# Changing an antibody Fv against a YCII-related protein

The target was the YCII-related domain-containing protein from Actinomycetes bacterium.

Target sequence: MVVTVVLGTYTAPEADVVAGLPAHLVFLEELLADGRLLTGGRNVPGDGSVLVLHGVEPNDALAVLAPDPYVTSGVVRYEVAGAFLPGMLAPGLAEVLGDAS

Starting heavy (VH) and light (VL) chains, each numbered sequentially: VH: DVQLQESGPSLVKPSQTLSLTCSVTGDNVALGLWSWIRKFPGNRLEYMGYVYDPGITFYNPSLKSRISITRDTSKNQYYLDLNSVTTEDTATYYCANSQLEYWGQGTLVTVSA VL: DIVLTQSPATLSVTPGNSVSLSCRASQSIGKYFHWYQQKSHESPRLLIKFGTTLESGIPSRFSGSGSGTDFTLSINSVETEDFGMYFCQQYLTMPMTFGGGTKLEIK

Predicted complex (target, then binder):
Amino acid sequence: MVVTVVLGTYTAPEADVVAGLPAHLVFLEELLADGRLLTGGRNVPGDGSVLVLHGVEPNDALAVLAPDPYVTSGVVRYEVAGAFLPGMLAPGLAEVLGDAS
Amino acid sequence: DVQLQESGPSLVKPSQTLSLTCSVTGDNVALGLWSWIRKFPGNRLEYMGYVYDPGITFYNPSLKSRISITRDTSKNQYYLDLNSVTTEDTATYYCANSQLEYWGQGTLVTVSA
Amino acid sequence: DIVLTQSPATLSVTPGNSVSLSCRASQSIGKYFHWYQQKSHESPRLLIKFGTTLESGIPSRFSGSGSGTDFTLSINSVETEDFGMYFCQQYLTMPMTFGGGTKLEIK
Repeated sequence: MVVTVVLGTYTAPEADVVAGLPAHLVFLEELLADGRLLTGGRNVPGDGSVLVLHGVEPNDALAVLAPDPYVTSGVVRYEVAGAFLPGMLAPGLAEVLGDAS
Repeated sequence: DVQLQESGPSLVKPSQTLSLTCSVTGDNVALGLWSWIRKFPGNRLEYMGYVYDPGITFYNPSLKSRISITRDTSKNQYYLDLNSVTTEDTATYYCANSQLEYWGQGTLVTVSA
Repeated sequence: DIVLTQSPATLSVTPGNSVSLSCRASQSIGKYFHWYQQKSHESPRLLIKFGTTLESGIPSRFSGSGSGTDFTLSINSVETEDFGMYFCQQYLTMPMTFGGGTKLEIK
């Protein structure tokens, strides 16, 4: 249903980001497996990240992300950039979103 | 299914560089985190490091900057280079995916004059 | 580095009996923790992930419990195929570290 875009900003040195990455990825893989994460990655400058959530209302996004080991260890701070109801979909995304088009 | 396979020399002389290849099928080396682990005689496992998109790496400080992990996405392979080896680097070397869920079969590398 | 201490080092058991293997971490690792089996001449096989979750394809006689610093792998009614080495592993922070192993052998 809703798609919520979240921006992460690293709040710790690169060494801490590198050290915690495997645990952070396991957390993200759980969200990916249950359909709440569509995609994510480091932003182009490399000083943060972008996450694209599905079926997570913008007001719930930070609570959903609170268990992220990066959050609990103080490596990243998340903020909601925006949310939308998909009106246009690339081929294949309708099946992933469950919003047949 | 994801499969990983190590390849490379089984014997390396001291002071040379140990170079291994991990060939991956069923997944894309360009995405995610890819690891190297080794097992010494006596069953001690040591995590060596990872490479992650794009070009982020971790190397275990125990390897004293002798390690390099790189990848070639066109071949769906990633690589281990370990410089200046000694007999203490004799081990079975494994490649593995991000959660260490899938491991290669392992390759024994002996460092001997 | 986070040290994982496995006990006992060797566990002798008659098939059909149940056993428990212990792994203790030098500091809290939450549930960022896996159990592996490794038989002679094979690579490690993931049994339990995230402290307690049984990996797909692993027999239900295996179970994991614990969080924080104390973790237990339980095998209910050991079968002959279960003999071999068992390792614990943490991935909360780098470097990932492994326990020294527990050898499960026939009594």

All complexes described here were modeled, and the binding outcomes drawn from them were predictions rather than measurements.

## Step 1: heavy I56L and light Y91K

This pair of changes was predicted to be beneficial and gave the new working design. Heavy L56 kept the isoleucine's contact with target R42 and also reached E14. Light K91 lost the tyrosine's packing against target A23 and V26, but light Y32 and F50 now met V26, and light K31 formed a salt bridge with target E30. The gain may have come partly from these neighbors.

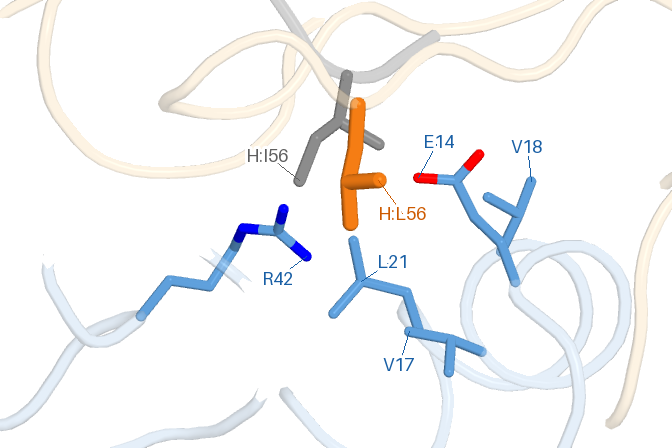
Heavy I56L near target E14, L21 and R42, with the old side chain gray, the new one orange and target residues blue. Only one of the repeated predictions is pictured each time, with dashes for its possible hydrogen bonds; a bond that most other predictions lack is treated as absent in the text.

## Step 2: heavy P54L and light L92N

Predicted affinity was lower than for the working design, so neither change was kept. Heavy P54 had rested against target R42, which leucine only grazed, while light position 92 remained peripheral. Heavy D53 gained a hydrogen bond to target R42, but light M94 lost its backbone hydrogen bond with target A19, a plausible part of the cost.

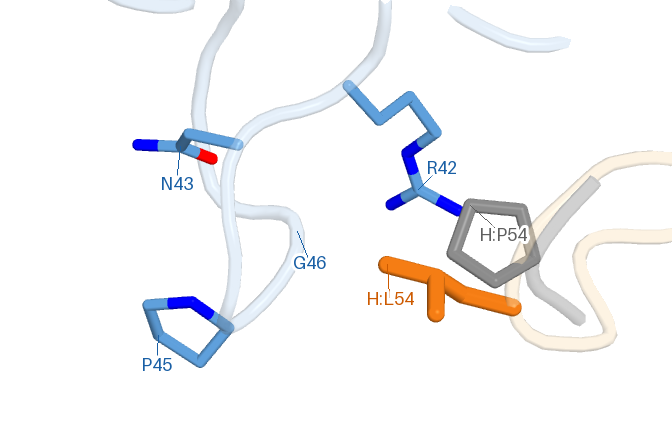
Heavy P54L beside target R42, N43, P45 and G46.

## Step 3: heavy P54L, L56I and S98V

The calculation strongly disfavored this combination. Heavy P54 and L56 had both contacted target R42, and heavy S98 had lain near target L25 and E29. The variant could not be placed reliably on the target, so its contacts offered no explanation.

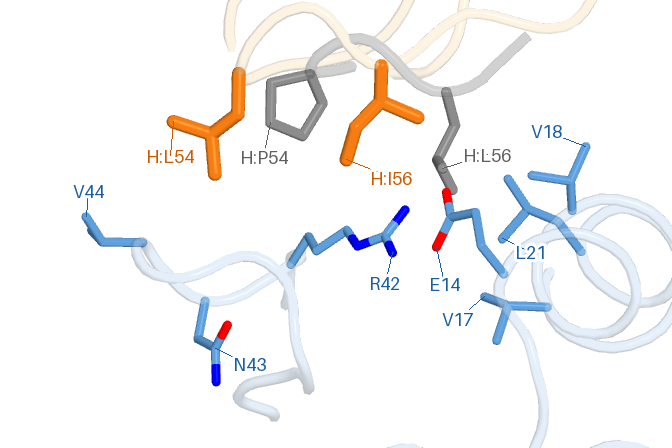
Heavy L56I and P54L near target E14, L21 and R42.

## Step 4: heavy Y50F and F58Y, light Y32S

This variant was predicted to bind much more weakly, and its binding geometry was uncertain. Phenylalanine lacked the hydroxyl with which heavy Y50 had bonded to the backbone of target V18, a residue that heavy F58 also touched. Serine lacked the ring that light Y32 had laid against target A23, V26 and P69. Either loss could have mattered.

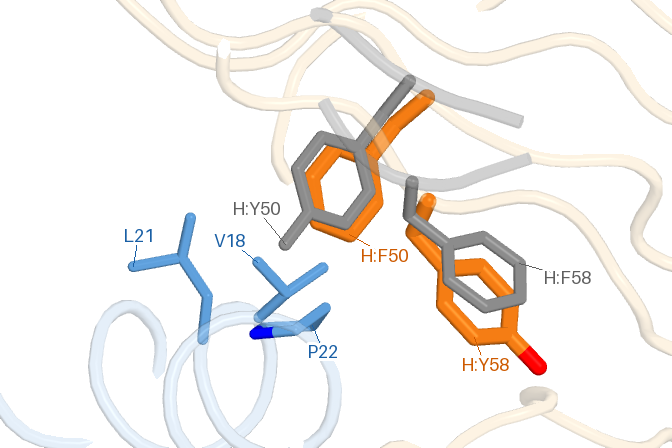
Heavy Y50F and F58Y with target V18, L21 and P22.

## Step 5: heavy P54W, light K31N and Y32M

The result was far inferior by the score, with no dependable model of the complex. The changes removed the charge that paired light K31 with target E30, took away the light Y32 ring, and added bulk where heavy P54 had met target R42. Their effects could not be separated.

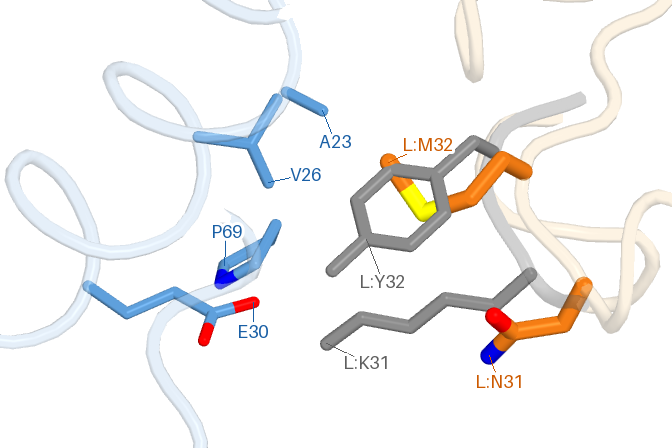
Light Y32M and K31N, overlaid on the earlier design's pose, near target A23, V26, E30 and P69.

## Step 6: heavy T57F, light K31R and M94A

Predicted affinity was higher, and all three changes entered the working design. Light R31 preserved the salt bridge with target E30. Light A94 gave up methionine's contact with target P22 but kept the hydrogen bond with A19, which ran between backbones and needed no long side chain. Heavy F57, like threonine, only brushed target V18.

The benefit may have been indirect: heavy L56 exchanged target E14 for the hydrophobic L21, heavy S98 bonded to target E29, and heavy Q99 regained contact with target V26.

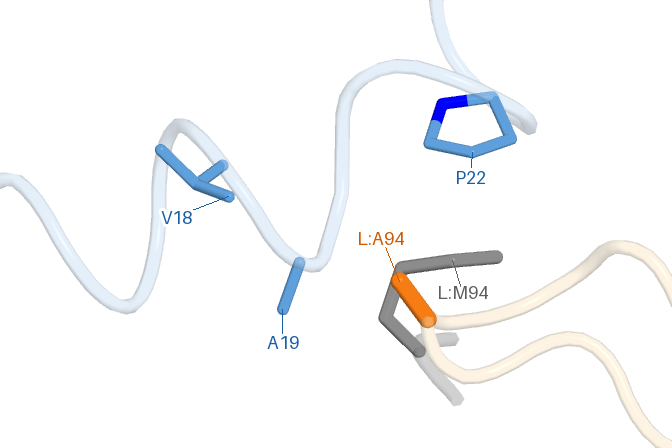
Light M94A beside target V18, A19 and P22.

## Step 7: heavy Y50L and Q99W, light Y32W

These changes were predicted to be strongly deleterious, and no trustworthy placement emerged. Leucine could not reproduce the hydrogen bond from heavy Y50 to target V18. The tryptophans replaced heavy Q99, which had bonded to target E29, and light Y32; both sat by target V26 and might have crowded that helix.

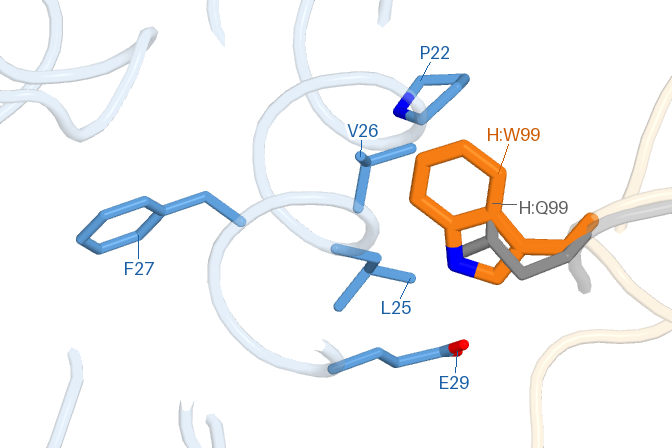
Heavy Q99W, superimposed on the earlier design's pose, near target L25, V26 and E29.

## Step 8: heavy Y50W, D53W and S98V

Predicted affinity fell sharply. Each replaced side chain had made a polar contact: heavy Y50 with the target V18 backbone, heavy D53 with target R42, and heavy S98 with target E29. Losing these was a plausible cause, although the new complex was too uncertain to confirm it.

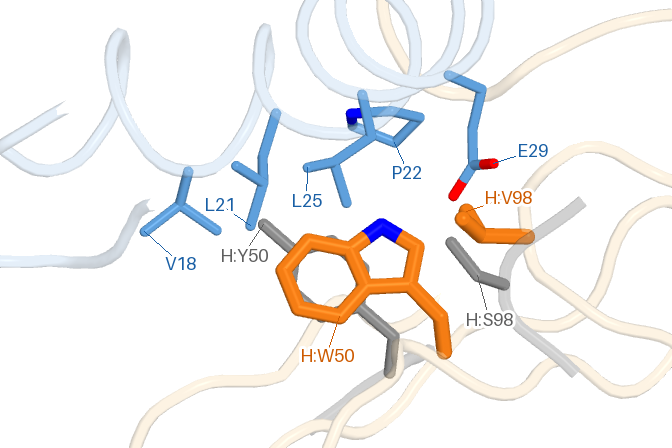
Heavy Y50W and S98V with target V18, P22, L25 and E29.

## Step 9: heavy F57T and Q99R, light R31Y

By the score, this variant was far inferior to the working design. Heavy R99 formed a salt bridge with target E29 but left V26, while light Y31 lost the salt bridge with target E30. Heavy position 57 stayed marginal, and heavy L56 slipped off target L21. The new charge pair apparently did not repay these losses.

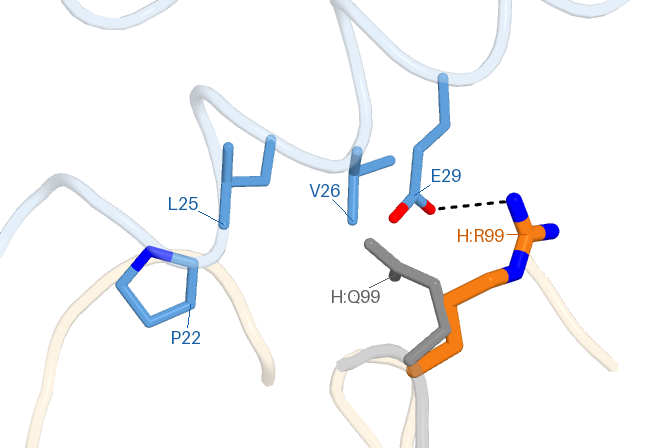
Heavy Q99R beside target P22, L25, V26 and E29.

## Step 10: heavy Y50V, D53W and F57Y

This set was heavily disfavored by the calculation, which found no convincing binding arrangement. Valine lacked the reach and hydroxyl of heavy Y50, and tryptophan could not replace the salt bridge from heavy D53 to target R42. Those losses seemed likelier causes than the change at heavy F57, which had scarcely met the target.

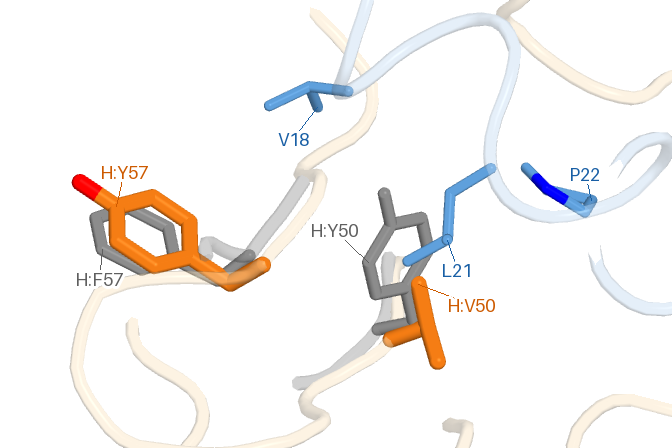
Heavy Y50V and F57Y, placed on the earlier design's pose, near target V18, L21 and P22.

## Step 11: heavy L33N and G55V, light L92I

Much weaker binding was predicted, without a reliable structure to interpret. Asparagine put a polar amide where heavy L33 had touched the hydrophobic target L25. Heavy G55 and light L92 had made only glancing contacts, though replacing glycine could also have strained its loop.

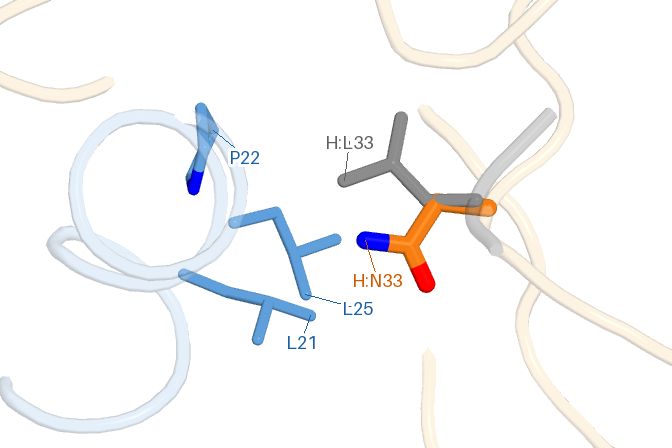
Heavy L33N, overlaid on the earlier design's pose, beside target L21, P22 and L25.

## Step 12: heavy L56W and F57Y, light K91M

The combination was predicted to be deleterious. Heavy W56 kept target L21 and R42, traded V18 for Y10 and V17, and hydrogen-bonded to E14. Light M91 settled against target V26, which lysine had only skimmed, and heavy Y57 stayed peripheral. These richer contacts did not explain the outcome.

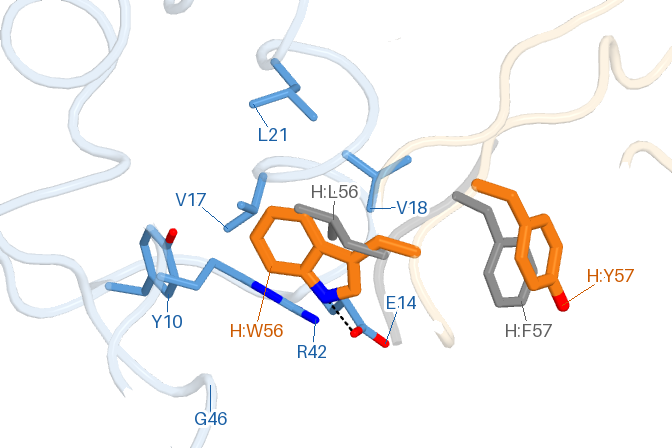
Heavy L56W and F57Y among target Y10, E14, V17, V18, L21 and R42.

## Step 13: heavy L33V, D53L and F58H

Predicted affinity was far lower. Heavy V33 and H58 retained contact with target L25 and V18, respectively, while heavy L53 lay against target G41 and R42 without aspartate's salt bridge. Heavy Y50, although unchanged, lost its hydrogen bond to target V18 and its contact with P22. The missing polar interactions may have outweighed the contacts gained elsewhere.

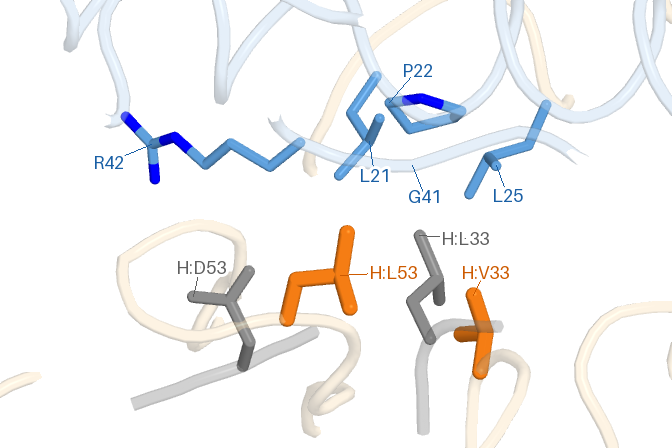
Heavy D53L and L33V with target L21, L25, G41 and R42.

## Step 14: heavy S98N and Q99P, light K91F

This variant was predicted to bind more tightly and became the working design. Both heavy positions gave up hydrogen bonds to target E29. Instead, heavy N98 pressed against target P22 and bonded to its backbone, while heavy P99 and light F91 both met target V26.

Nonpolar cover for that valine and a backbone hydrogen bond may have been worth more than bonds to a flexible glutamate. No change was tested alone, so the credit belonged to the set.

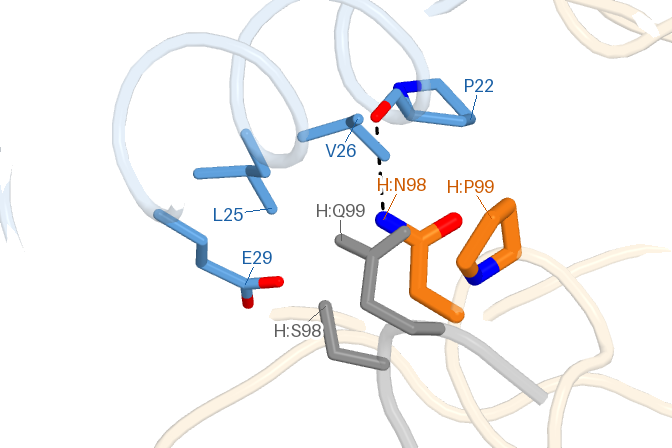
Heavy Q99P and S98N beside target P22, L25, V26 and E29.

## Step 15: heavy G55D, F57Q and N98D

The calculation disfavored these changes relative to the new working design. Heavy D98 lacked the amide that had donated a hydrogen bond to target P22, and it placed a negative charge near E29, suggesting repulsion. Heavy positions 55 and 57 remained at the fringe, while heavy L56 lost target L21.

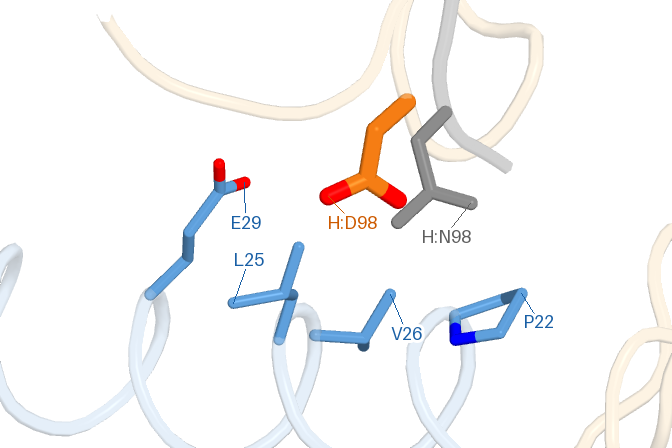
Heavy N98D near target P22, L25, V26 and E29.

## Step 16: heavy L33D and L56V, light F91V

A large loss of affinity was predicted, and the binding mode was unresolved. Aspartate brought charge to where heavy L33 had covered target L21, P22 and L25, probably a costly place to shed water. The valines also shortened side chains that had reached target L21, R42 and V26.

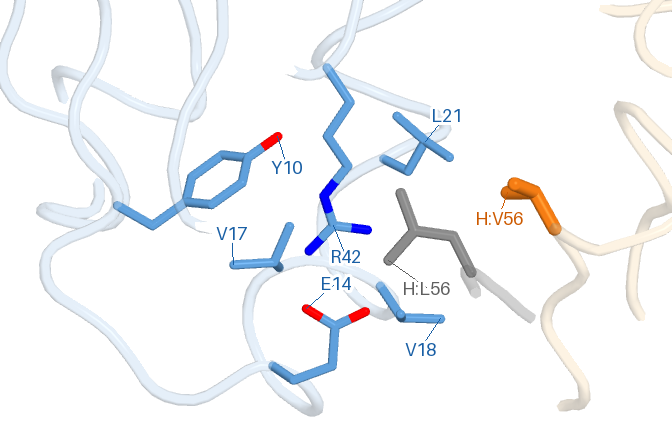
Heavy L56V near target E14, V18, L21 and R42.

## Step 17: heavy Y52V, light R31E and F50V

This design was inferior by the score. Heavy V52 hardly reached target L21, whereas tyrosine had covered L21 and L25, and light V50 lost hold of target V26. Reversing the charge at light position 31 removed the salt bridge with target E30. All three losses could have contributed.

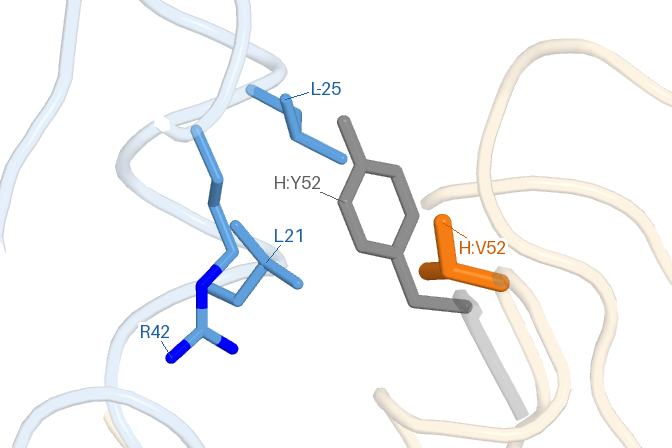
Heavy Y52V with target L21, L25 and R42.

## Step 18: heavy L33T and L56I

The pair was predicted to be roughly neutral and was not carried forward. Heavy T33 kept target L21 but lost P22 and L25, while heavy I56 kept target R42 but lost L21. The thinner packing carried no clear penalty, suggesting some tolerance for modest, uncharged replacements.

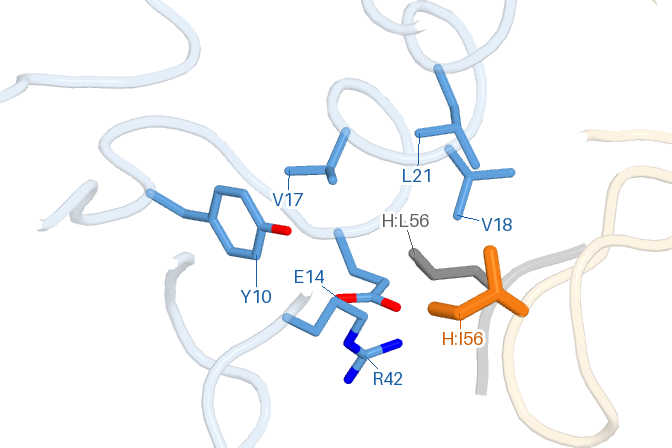
Heavy L56I near target E14, V18, L21 and R42.

## The final design and what the target wanted

The best design came from step 14, and its predicted affinity was far higher than at the start. It carried heavy I56L, T57F, S98N and Q99P with light K31R, Y91F and M94A, and its interface was modeled with confidence.

Final sequences: VH: DVQLQESGPSLVKPSQTLSLTCSVTGDNVALGLWSWIRKFPGNRLEYMGYVYDPGLFFYNPSLKSRISITRDTSKNQYYLDLNSVTTEDTATYYCANNPLEYWGQGTLVTVSA VL: DIVLTQSPATLSVTPGNSVSLSCRASQSIGRYFHWYQQKSHESPRLLIKFGTTLESGIPSRFSGSGSGTDFTLSINSVETEDFGMYFCQQFLTAPMTFGGGTKLEIK

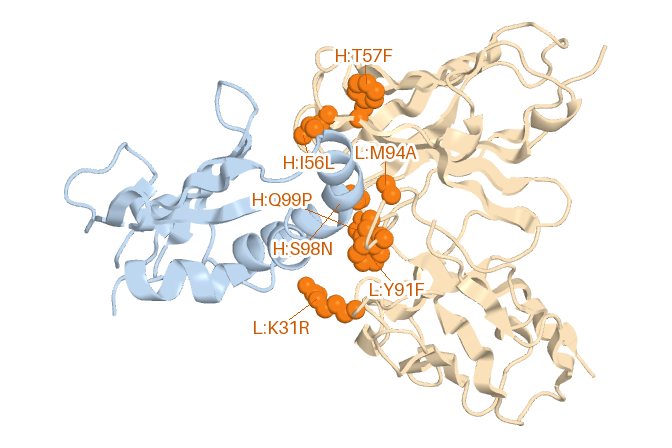
The whole final complex, with the target pale blue, the binder pale orange and side chains that differ from the start as orange spheres.

The predictions favored nonpolar cover along the target's helical surface from L21 to V26. Heavy L33, Y50, Y52 and L56 gathered around target L21, and light M96 met target P22. Light Y32 covered target A23 and P69, while heavy P99 and the rings of light F50 and F91 surrounded target V26.

The favored polar contacts were a tyrosine hydroxyl at heavy 50 and an amide at heavy 98, directed at the target backbone at V18 and P22, and a positive side chain at light 31 facing target E30. Alanine sufficed at light 94, whose backbone bonded to target A19.

The calculation disfavored variants that replaced heavy Y50, D53 or P54 or light Y32, or that put an acidic residue at heavy 33, heavy 98 or light 31. Because those changes always came with others, each was a reason for caution rather than an isolated effect.